Side-chain preferences of a minibinder against a Rho RNA-BD domain-containing protein

The target is a Rho RNA-BD domain-containing protein from the Bacteroidota/Chlorobiota group, and the sequence used may cover only one domain. The site consists of β-strands and adjoining loops, flanked by helices. The binder is a helical miniprotein of 94 residues. All structures and binding outcomes here are computational estimates, and none has been measured.

Target sequence: MSLIKKQPVKKTDEKKDVTINELIELLNNMGYRVRIEKGTFKGGFCLLREEKIFLLKKDLEQDKKISILASNIAEIGVEDIFIKPNLRELIENASTEEG

Starting binder sequence: MSLEKYIEKMEDHLEFVKYYLESEIKEYEKKGKIDEKEVEKLRRLRKEAERIYNKYLEKLRDMEKKGELTEEDAERIYREFREELDRLLRELSN

Co-folded model of the target and the binder:
Amino acid sequence: MSLIKKQPVKKTDEKKDVTINELIELLNNMGYRVRIEKGTFKGGFCLLREEKIFLLKKDLEQDKKISILASNIAEIGVEDIFIKPNLRELIENASTEEG
Amino acid sequence: MSLEKYIEKMEDHLEFVKYYLESEIKEYEKKGKIDEKEVEKLRRLRKEAERIYNKYLEKLRDMEKKGELTEEDAERIYREFREELDRLLRELSN
């Protein structure tokens, strides 16, 4: 058993962090390695070498991270993938805002 | 119509690809034993990515000037841009 240290919790929306982590886990399950990096890009995906890569800009607000993750996952396509209904609805709503 | 929307999407993706290719070059430079053929290949791919971007930007602007650009045409051109860029980067894997 490992000892878990409690750290101070800053006031952020914990529900949004859960959503961000679920979207990142979905990308991992789709074969994407997610990296959070500084840069001028906002976020996106590509195939480089044999690796599916998703980059996300490091210093984004929670809502912006969710929007970028969800809209890019919608662009990748999830029709043949099992996803929780609530998360699938979020992804589908992100694509309608673009068009 | 939102020609600017698709130009911004293409620019953001080009910046992403350039960032990734530059990061690969920096990894080779850090190791201190640079295979000059690999570094030259990465620099050529960066230039090729910029050329592909300009090619599809010209397609969008040309269709807009002719009054032929629909939302569906712009989406198709964007997807073609993405597919051609993905093919370029997959050649790096071989």

The starting binder meets the site mainly through helix 1, with helix 3 and the C-terminal tail alongside. Together they cover target residues Phe41, Phe45, Cys46, Leu47, Leu48 and Leu55 and reach the charged Glu37 and Arg49. Each round alters the current lead and is compared with it. Substitutions always refer to the binder.

In round 1, Tyr20→Lys reduces predicted binding. Tyr20, on helix 1, lies against target Leu48 and Ile53, whereas the lysine variant cannot be placed reliably on the target. A charged, flexible side chain is probably a poor cover for these aliphatic residues. The starting design remains the current lead.

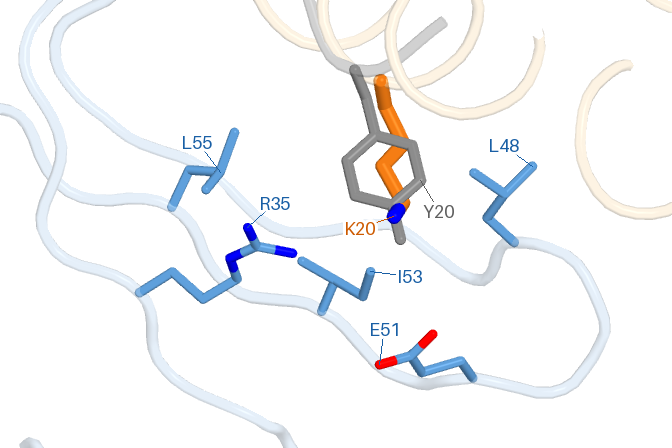
Tyr20→Lys near target Leu48, Ile53 and Leu55, with the old side chain in gray, the new one in orange and target residues in blue, as in all close-ups. In every panel, a dashed line is a polar contact in that particular model; the text follows the consensus of the predictions, so the two can differ.

In round 2, the modelled effect of His13→Phe on binding is favorable. His13, on helix 1, only grazes target Phe45, while phenylalanine rests on target Cys46. A nonpolar ring plausibly suits this hydrophobic strand better than a polar imidazole. Elsewhere, binder Asp12 gains a salt bridge to target Lys42, and nearby packing shifts, with Tyr20 losing target Ile53. The substitution is carried forward.

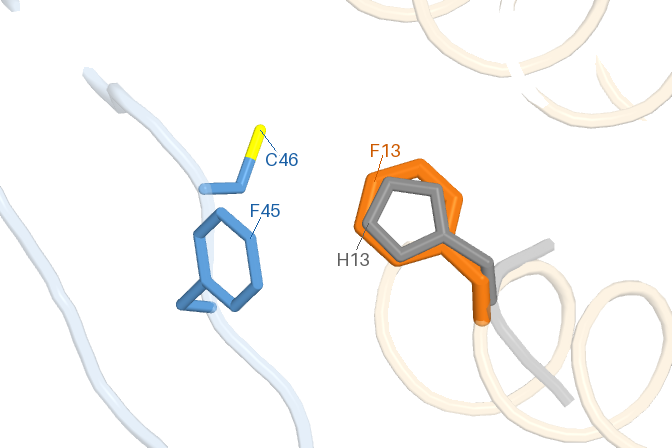
His13→Phe beside target Phe45 and Cys46.

Against the current lead, Tyr6→Phe + Tyr20→Arg + Tyr28→Gln likely loses on predicted binding in round 3. Of these helix 1 residues, Tyr6 has no consistent target contact, Tyr28 brushes target Arg49, and Tyr20 sits on target Leu48. The variant has no dependable binding mode. A positive charge at position 20 is again a suspect, but its effect is not isolated, and the set is discarded.

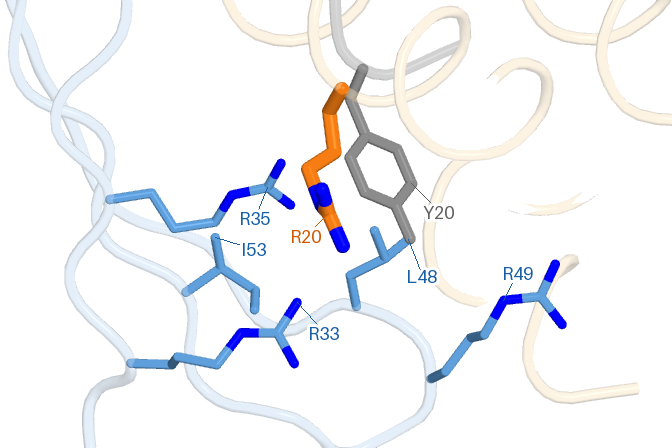
Tyr20→Arg with target Arg35, Leu48, Arg49 and Ile53.

Round 4 evaluates Glu24→Arg + Glu38→Gln, and the computed call is strongly unfavorable. Glu24, on helix 1, forms a salt bridge with target Arg49, which Glu38 on helix 2 only skims. The variant's placement is uncertain. Both substitutions remove negative charge near that arginine, and Arg24 would be expected to repel it. Neither is kept.

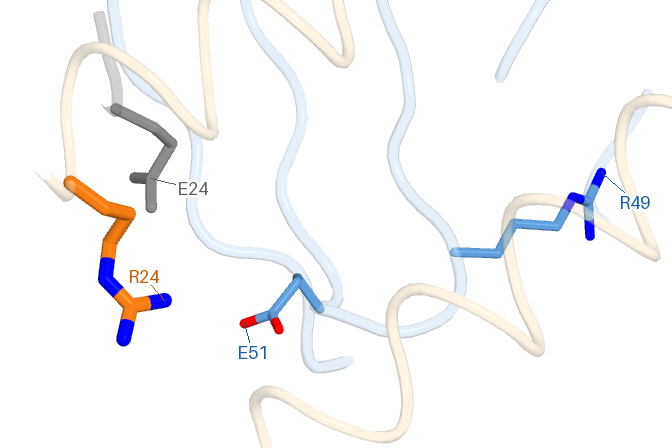
Glu24→Arg near target Arg49 and Glu51.

Benchmarked against the current lead in round 5, the Leu92→Met variant ranks lower for predicted binding. Leu92, in the tail, leans on target Arg49 and hydrogen-bonds to it through the binder backbone. Methionine yields no reliable complex. Because it could make the same backbone bond, the difference may lie in the shape or flexibility of the side chain. Leucine stays.

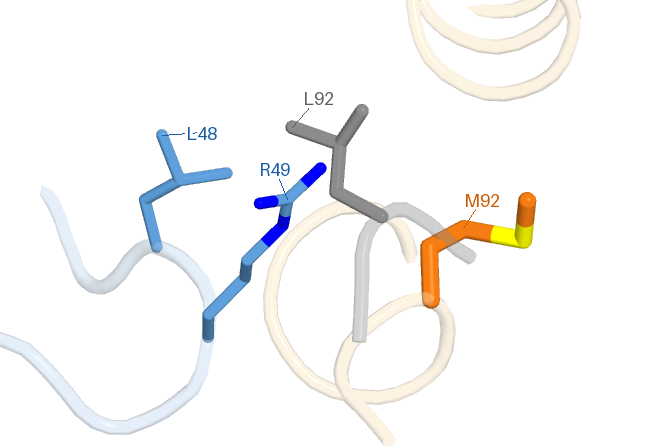
Leu92→Met beside target Leu48 and Arg49.

Taken on its own in round 6, Arg82→Tyr appears to strongly disfavor modelled binding. Arg82, on helix 3, hydrogen-bonds to the backbone of target Phe45, and the tyrosine variant finds no well-defined position. A rigid phenol probably cannot reproduce the reach and donor geometry of arginine at this strand. Arg82 is retained.

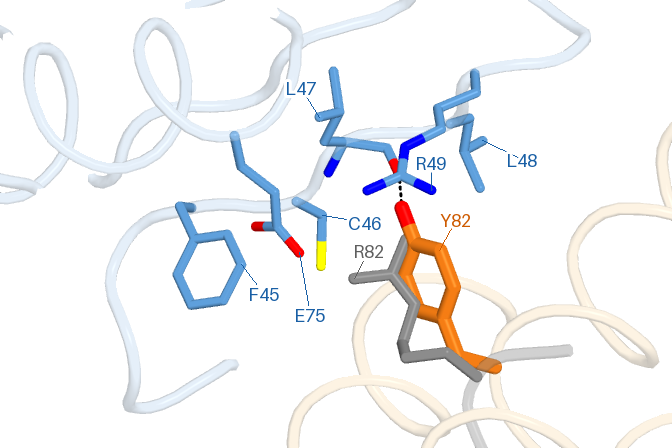
Arg82→Tyr with target Phe45, Cys46, Leu47 and Glu75.

In round 7, Asp12→Asn + Tyr19→Phe lowers predicted binding. On helix 1, Asp12 contacts target Phe41 and Lys42, hydrogen-bonds to the backbone of Lys42 and Gly43, and pairs with the Lys42 charge. Tyr19 hydrogen-bonds to target Glu37 and lies against Glu37, Phe41 and Leu55. The pair removes a charge and a hydroxyl together, and without a trustworthy model of the complex, neither can be singled out. The current lead is unchanged.

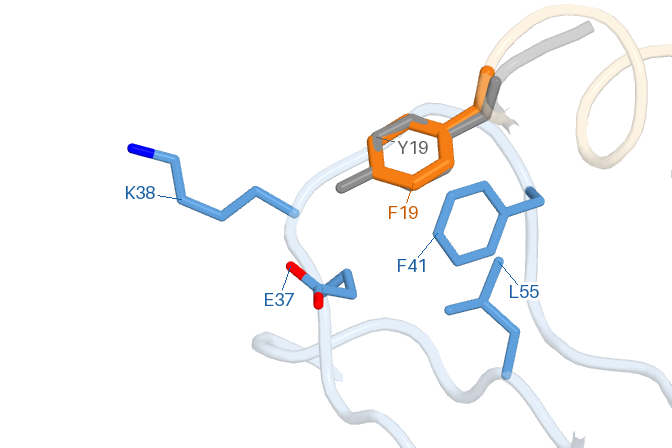
Tyr19→Phe among target Glu37, Phe41 and Leu55.

In round 8, the computed effect of Glu15→Leu + Arg82→Lys on binding is highly detrimental. Glu15, on helix 1, hydrogen-bonds to target Thr40 and rests on Phe41, while Arg82 holds the target backbone at Phe45. The variant is not docked with confidence. Leucine cannot make the Thr40 bond, and lysine is shorter than arginine with fewer donors, so either could be responsible. Both are dropped.

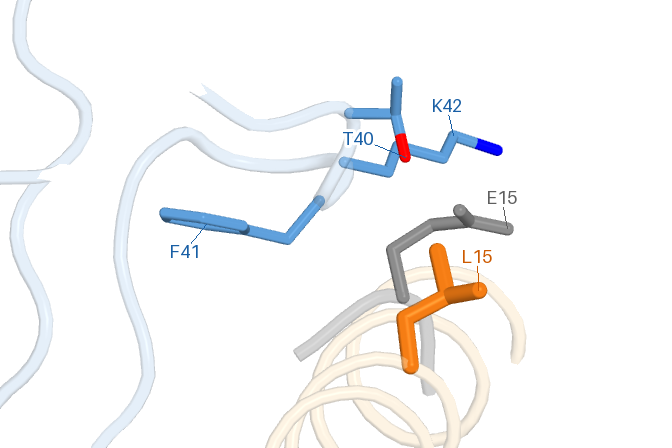
Glu15→Leu near target Thr40, Phe41 and Lys42.

Against the current lead, Glu38→Gln alone likely loses on modelled binding in round 9. Binder Glu38 has only marginal contact with target Arg49, and the variant has no settled placement, so the contacts explain little. Longer-range attraction to the arginine may matter. The loss is smaller than in round 4, suggesting that Glu24→Arg added a cost of its own there. Glu38 stays.

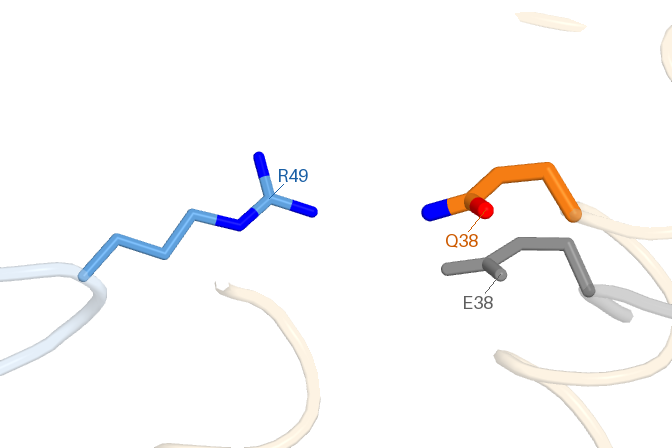
Glu38→Gln near target Arg49.

Round 10 evaluates Asp86→Met, and the prediction for binding is strongly unfavorable. Asp86, on helix 3, only just reaches target Cys46, and the methionine variant gives no credible complex. So faint a contact does not account for the size of the loss, although the position may need an acidic group. The substitution is set aside.

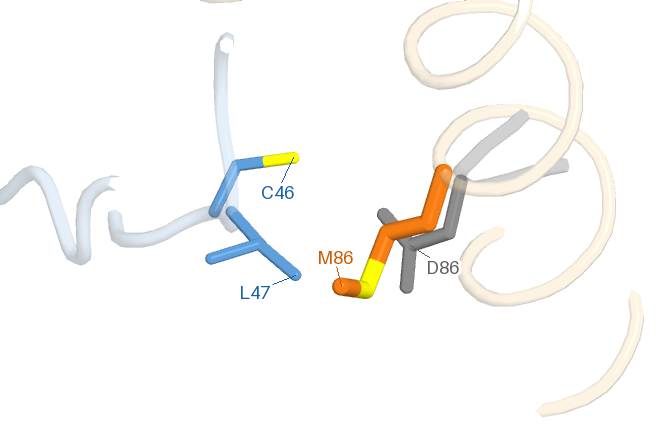
Asp86→Met, laid onto the earlier design's pose, beside target Cys46 and Leu47.

Benchmarked against the current lead in round 11, the Asp12→Asn variant ranks lower for computed binding, and its position on the target is uncertain. Asparagine could preserve the hydrogen bonds to the target's Lys42 and Gly43 backbone, but not the salt bridge to Lys42. That charge therefore seems useful in this lead, and its removal could be enough to explain round 7. Asp12 is retained.

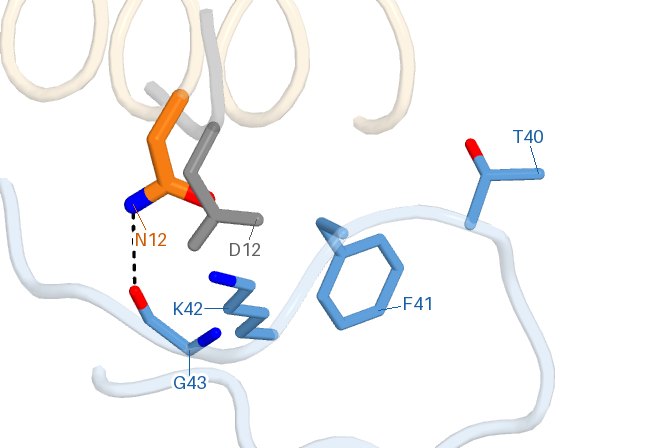
Asp12→Asn with target Phe41, Lys42 and Gly43.

Taken together in round 12, Phe16→Met + Tyr19→Phe appears to favor predicted binding. Phe16, on helix 1, covers target Gly44, Phe45, Cys46, Leu48 and Leu55. Met16 gives up Cys46 and Leu48 but reaches Phe41 and Gly43, perhaps because a flexible chain fits closely over the glycines. Phe19 keeps the tyrosine's packing without the hydrogen bond to target Glu37. Binder Tyr20 now touches target Cys46 and Ile53, Arg82 settles against target Phe45, and Asp12 loses its salt bridge. Both substitutions are carried forward, with neither individually credited.

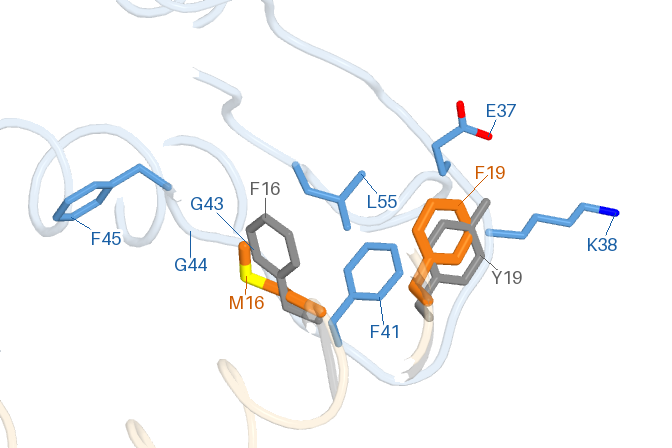
Phe16→Met + Tyr19→Phe against target Glu37, Phe41, Gly43, Gly44, Phe45 and Leu55.

In round 13, Phe19→Asp sharply reduces predicted binding. The ring lies on target Glu37, Phe41 and Leu55, whereas the aspartate variant has no reliable placement. Aspartate would leave the hydrophobic surface uncovered and bring a like charge close to Glu37. The ring, shared by tyrosine and phenylalanine, appears to be the important feature, and Phe19 stays.

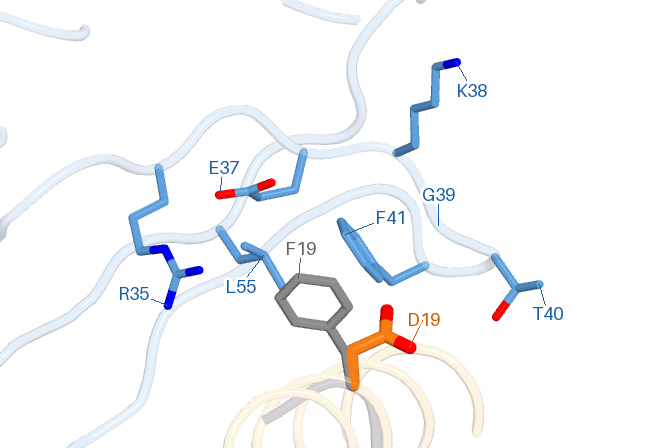
Phe19→Asp, laid onto the earlier design's pose, near target Glu37, Phe41 and Leu55.

In round 14, the modelled effect of Glu71→Arg + Asp86→Glu on binding is strongly favorable. Position 71, on helix 3, has no persistent target contact with either residue. Where Asp86 merely skirts target Cys46 and Leu47, Glu86 rests on Leu47 and hydrogen-bonds to its backbone. The extra methylene probably brings the carboxylate within reach, although a contribution from Arg71 cannot be excluded. Binder Met1 also meets target Glu98, while Met16 loses target Phe45. The pair enters the current lead.

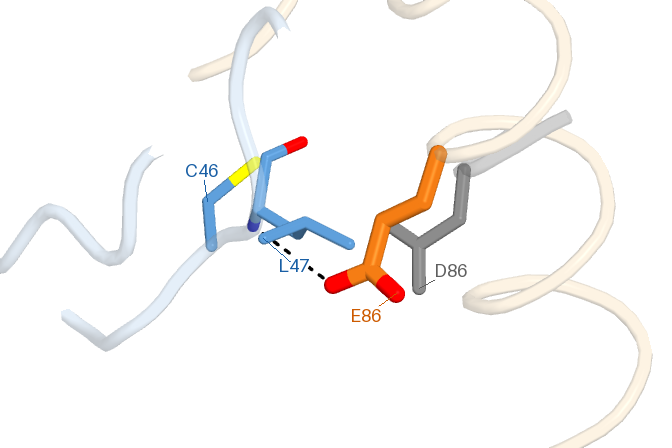
Asp86→Glu beside target Cys46 and Leu47.

Against the current lead, Glu86→Asn + Leu89→Met likely loses by a wide margin on predicted binding in round 15. The shorter Asn86 loses the backbone hydrogen bond and only grazes target Cys46 and Leu47. Met89, also on helix 3, contacts target Leu48 just as leucine does. This points to position 86 as the likelier cause, though it is not tested separately. Neither substitution is kept.

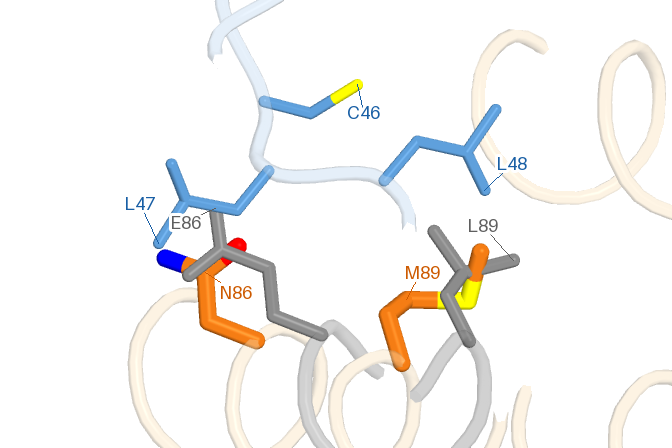
Glu86→Asn + Leu89→Met with target Cys46, Leu47 and Leu48.

Round 16 evaluates Asp12→Asn + Tyr20→Leu + Ala49→Ser, and the computed call is favorable. Asn12 keeps the hydrogen bonds to the target's Lys42 and Gly43 backbone but no longer packs against Phe41 and Lys42. Leu20 trades target Cys46, Leu48 and Ile53 for Leu55, and Met16 regains target Phe45. Binder position 49, on helix 2, makes no steady contact before or after. Asparagine may cost less than in round 11 because the salt bridge is already absent, while leucine keeps position 20 hydrophobic. The gain belongs to the whole set, which is carried forward.

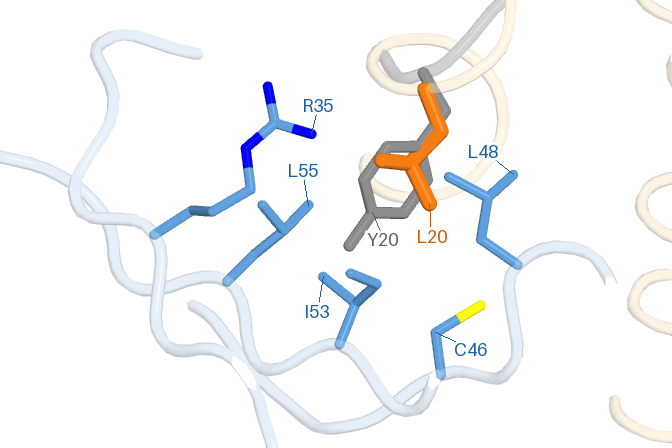
Tyr20→Leu among target Cys46, Leu48, Ile53 and Leu55.

Benchmarked against the current lead in round 17, the Asn12→Asp + Phe13→Leu variant ranks lower for predicted binding. Asp12 recovers its packing on target Phe41 and Lys42, without a salt bridge. Leu13 only brushes target Phe45 and Cys46, losing the ring's firmer contact with Cys46. Binder Arg82 gains a salt bridge to target Glu75, while Glu15 and Met16 lose packing on target Thr40 and Phe45, respectively. Loss of the ring would fit round 2, but the two effects are not separated, and the pair is discarded.

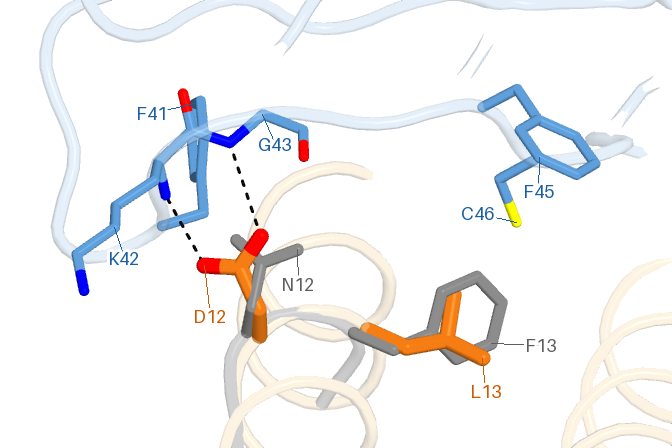
Asn12→Asp + Phe13→Leu with target Phe41, Lys42, Gly43, Phe45 and Cys46.

The best design is the round 16 variant, carrying Asp12→Asn + His13→Phe + Phe16→Met + Tyr19→Phe + Tyr20→Leu + Ala49→Ser + Glu71→Arg + Asp86→Glu. Its interface is modelled with confidence, and its predicted binding is far better than that of the starting design.

Final binder sequence: MSLEKYIEKMENFLEMVKFLLESEIKEYEKKGKIDEKEVEKLRRLRKESERIYNKYLEKLRDMEKKGELTREDAERIYREFREELERLLRELSN

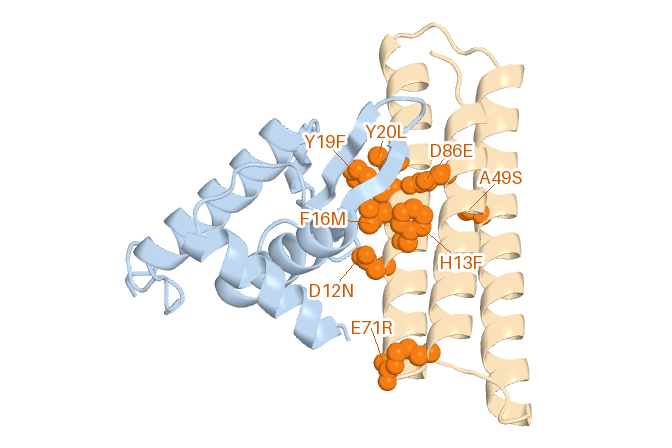
The final complex, with the target in pale blue, the binder in pale orange and side chains that differ from the start as orange spheres.

The predictions favor a hydrophobic face on binder helix 1: phenylalanine at 13 on target Cys46, methionine at 16 across target Phe41, Gly43 to Phe45 and Leu55, an aromatic ring at 19 over target Phe41 and Leu55, and a nonpolar residue such as leucine at 20. Binder Leu89 and Leu92 extend this packing to target Leu48 and Arg49. The choices at 16, 20 and 89 rest on combined substitutions.

Around that face, the predictions favor polar groups that reach the target backbone: arginine at 82 for Phe45, glutamate at 86 for Leu47, and asparagine or aspartate at 12 for Lys42 and Gly43, with aspartate preferred where it can form the Lys42 salt bridge. Binder Glu15 supplies a hydrogen bond to target Thr40, and Glu24 and Glu38 keep negative charge near target Arg49. On the same computed evidence, a design should avoid acid at 19, positive charge at 20 or 24, neutralizing 38, replacing Arg82, methionine at 86 or 92, and probably a side chain at 86 too short to reach the strand.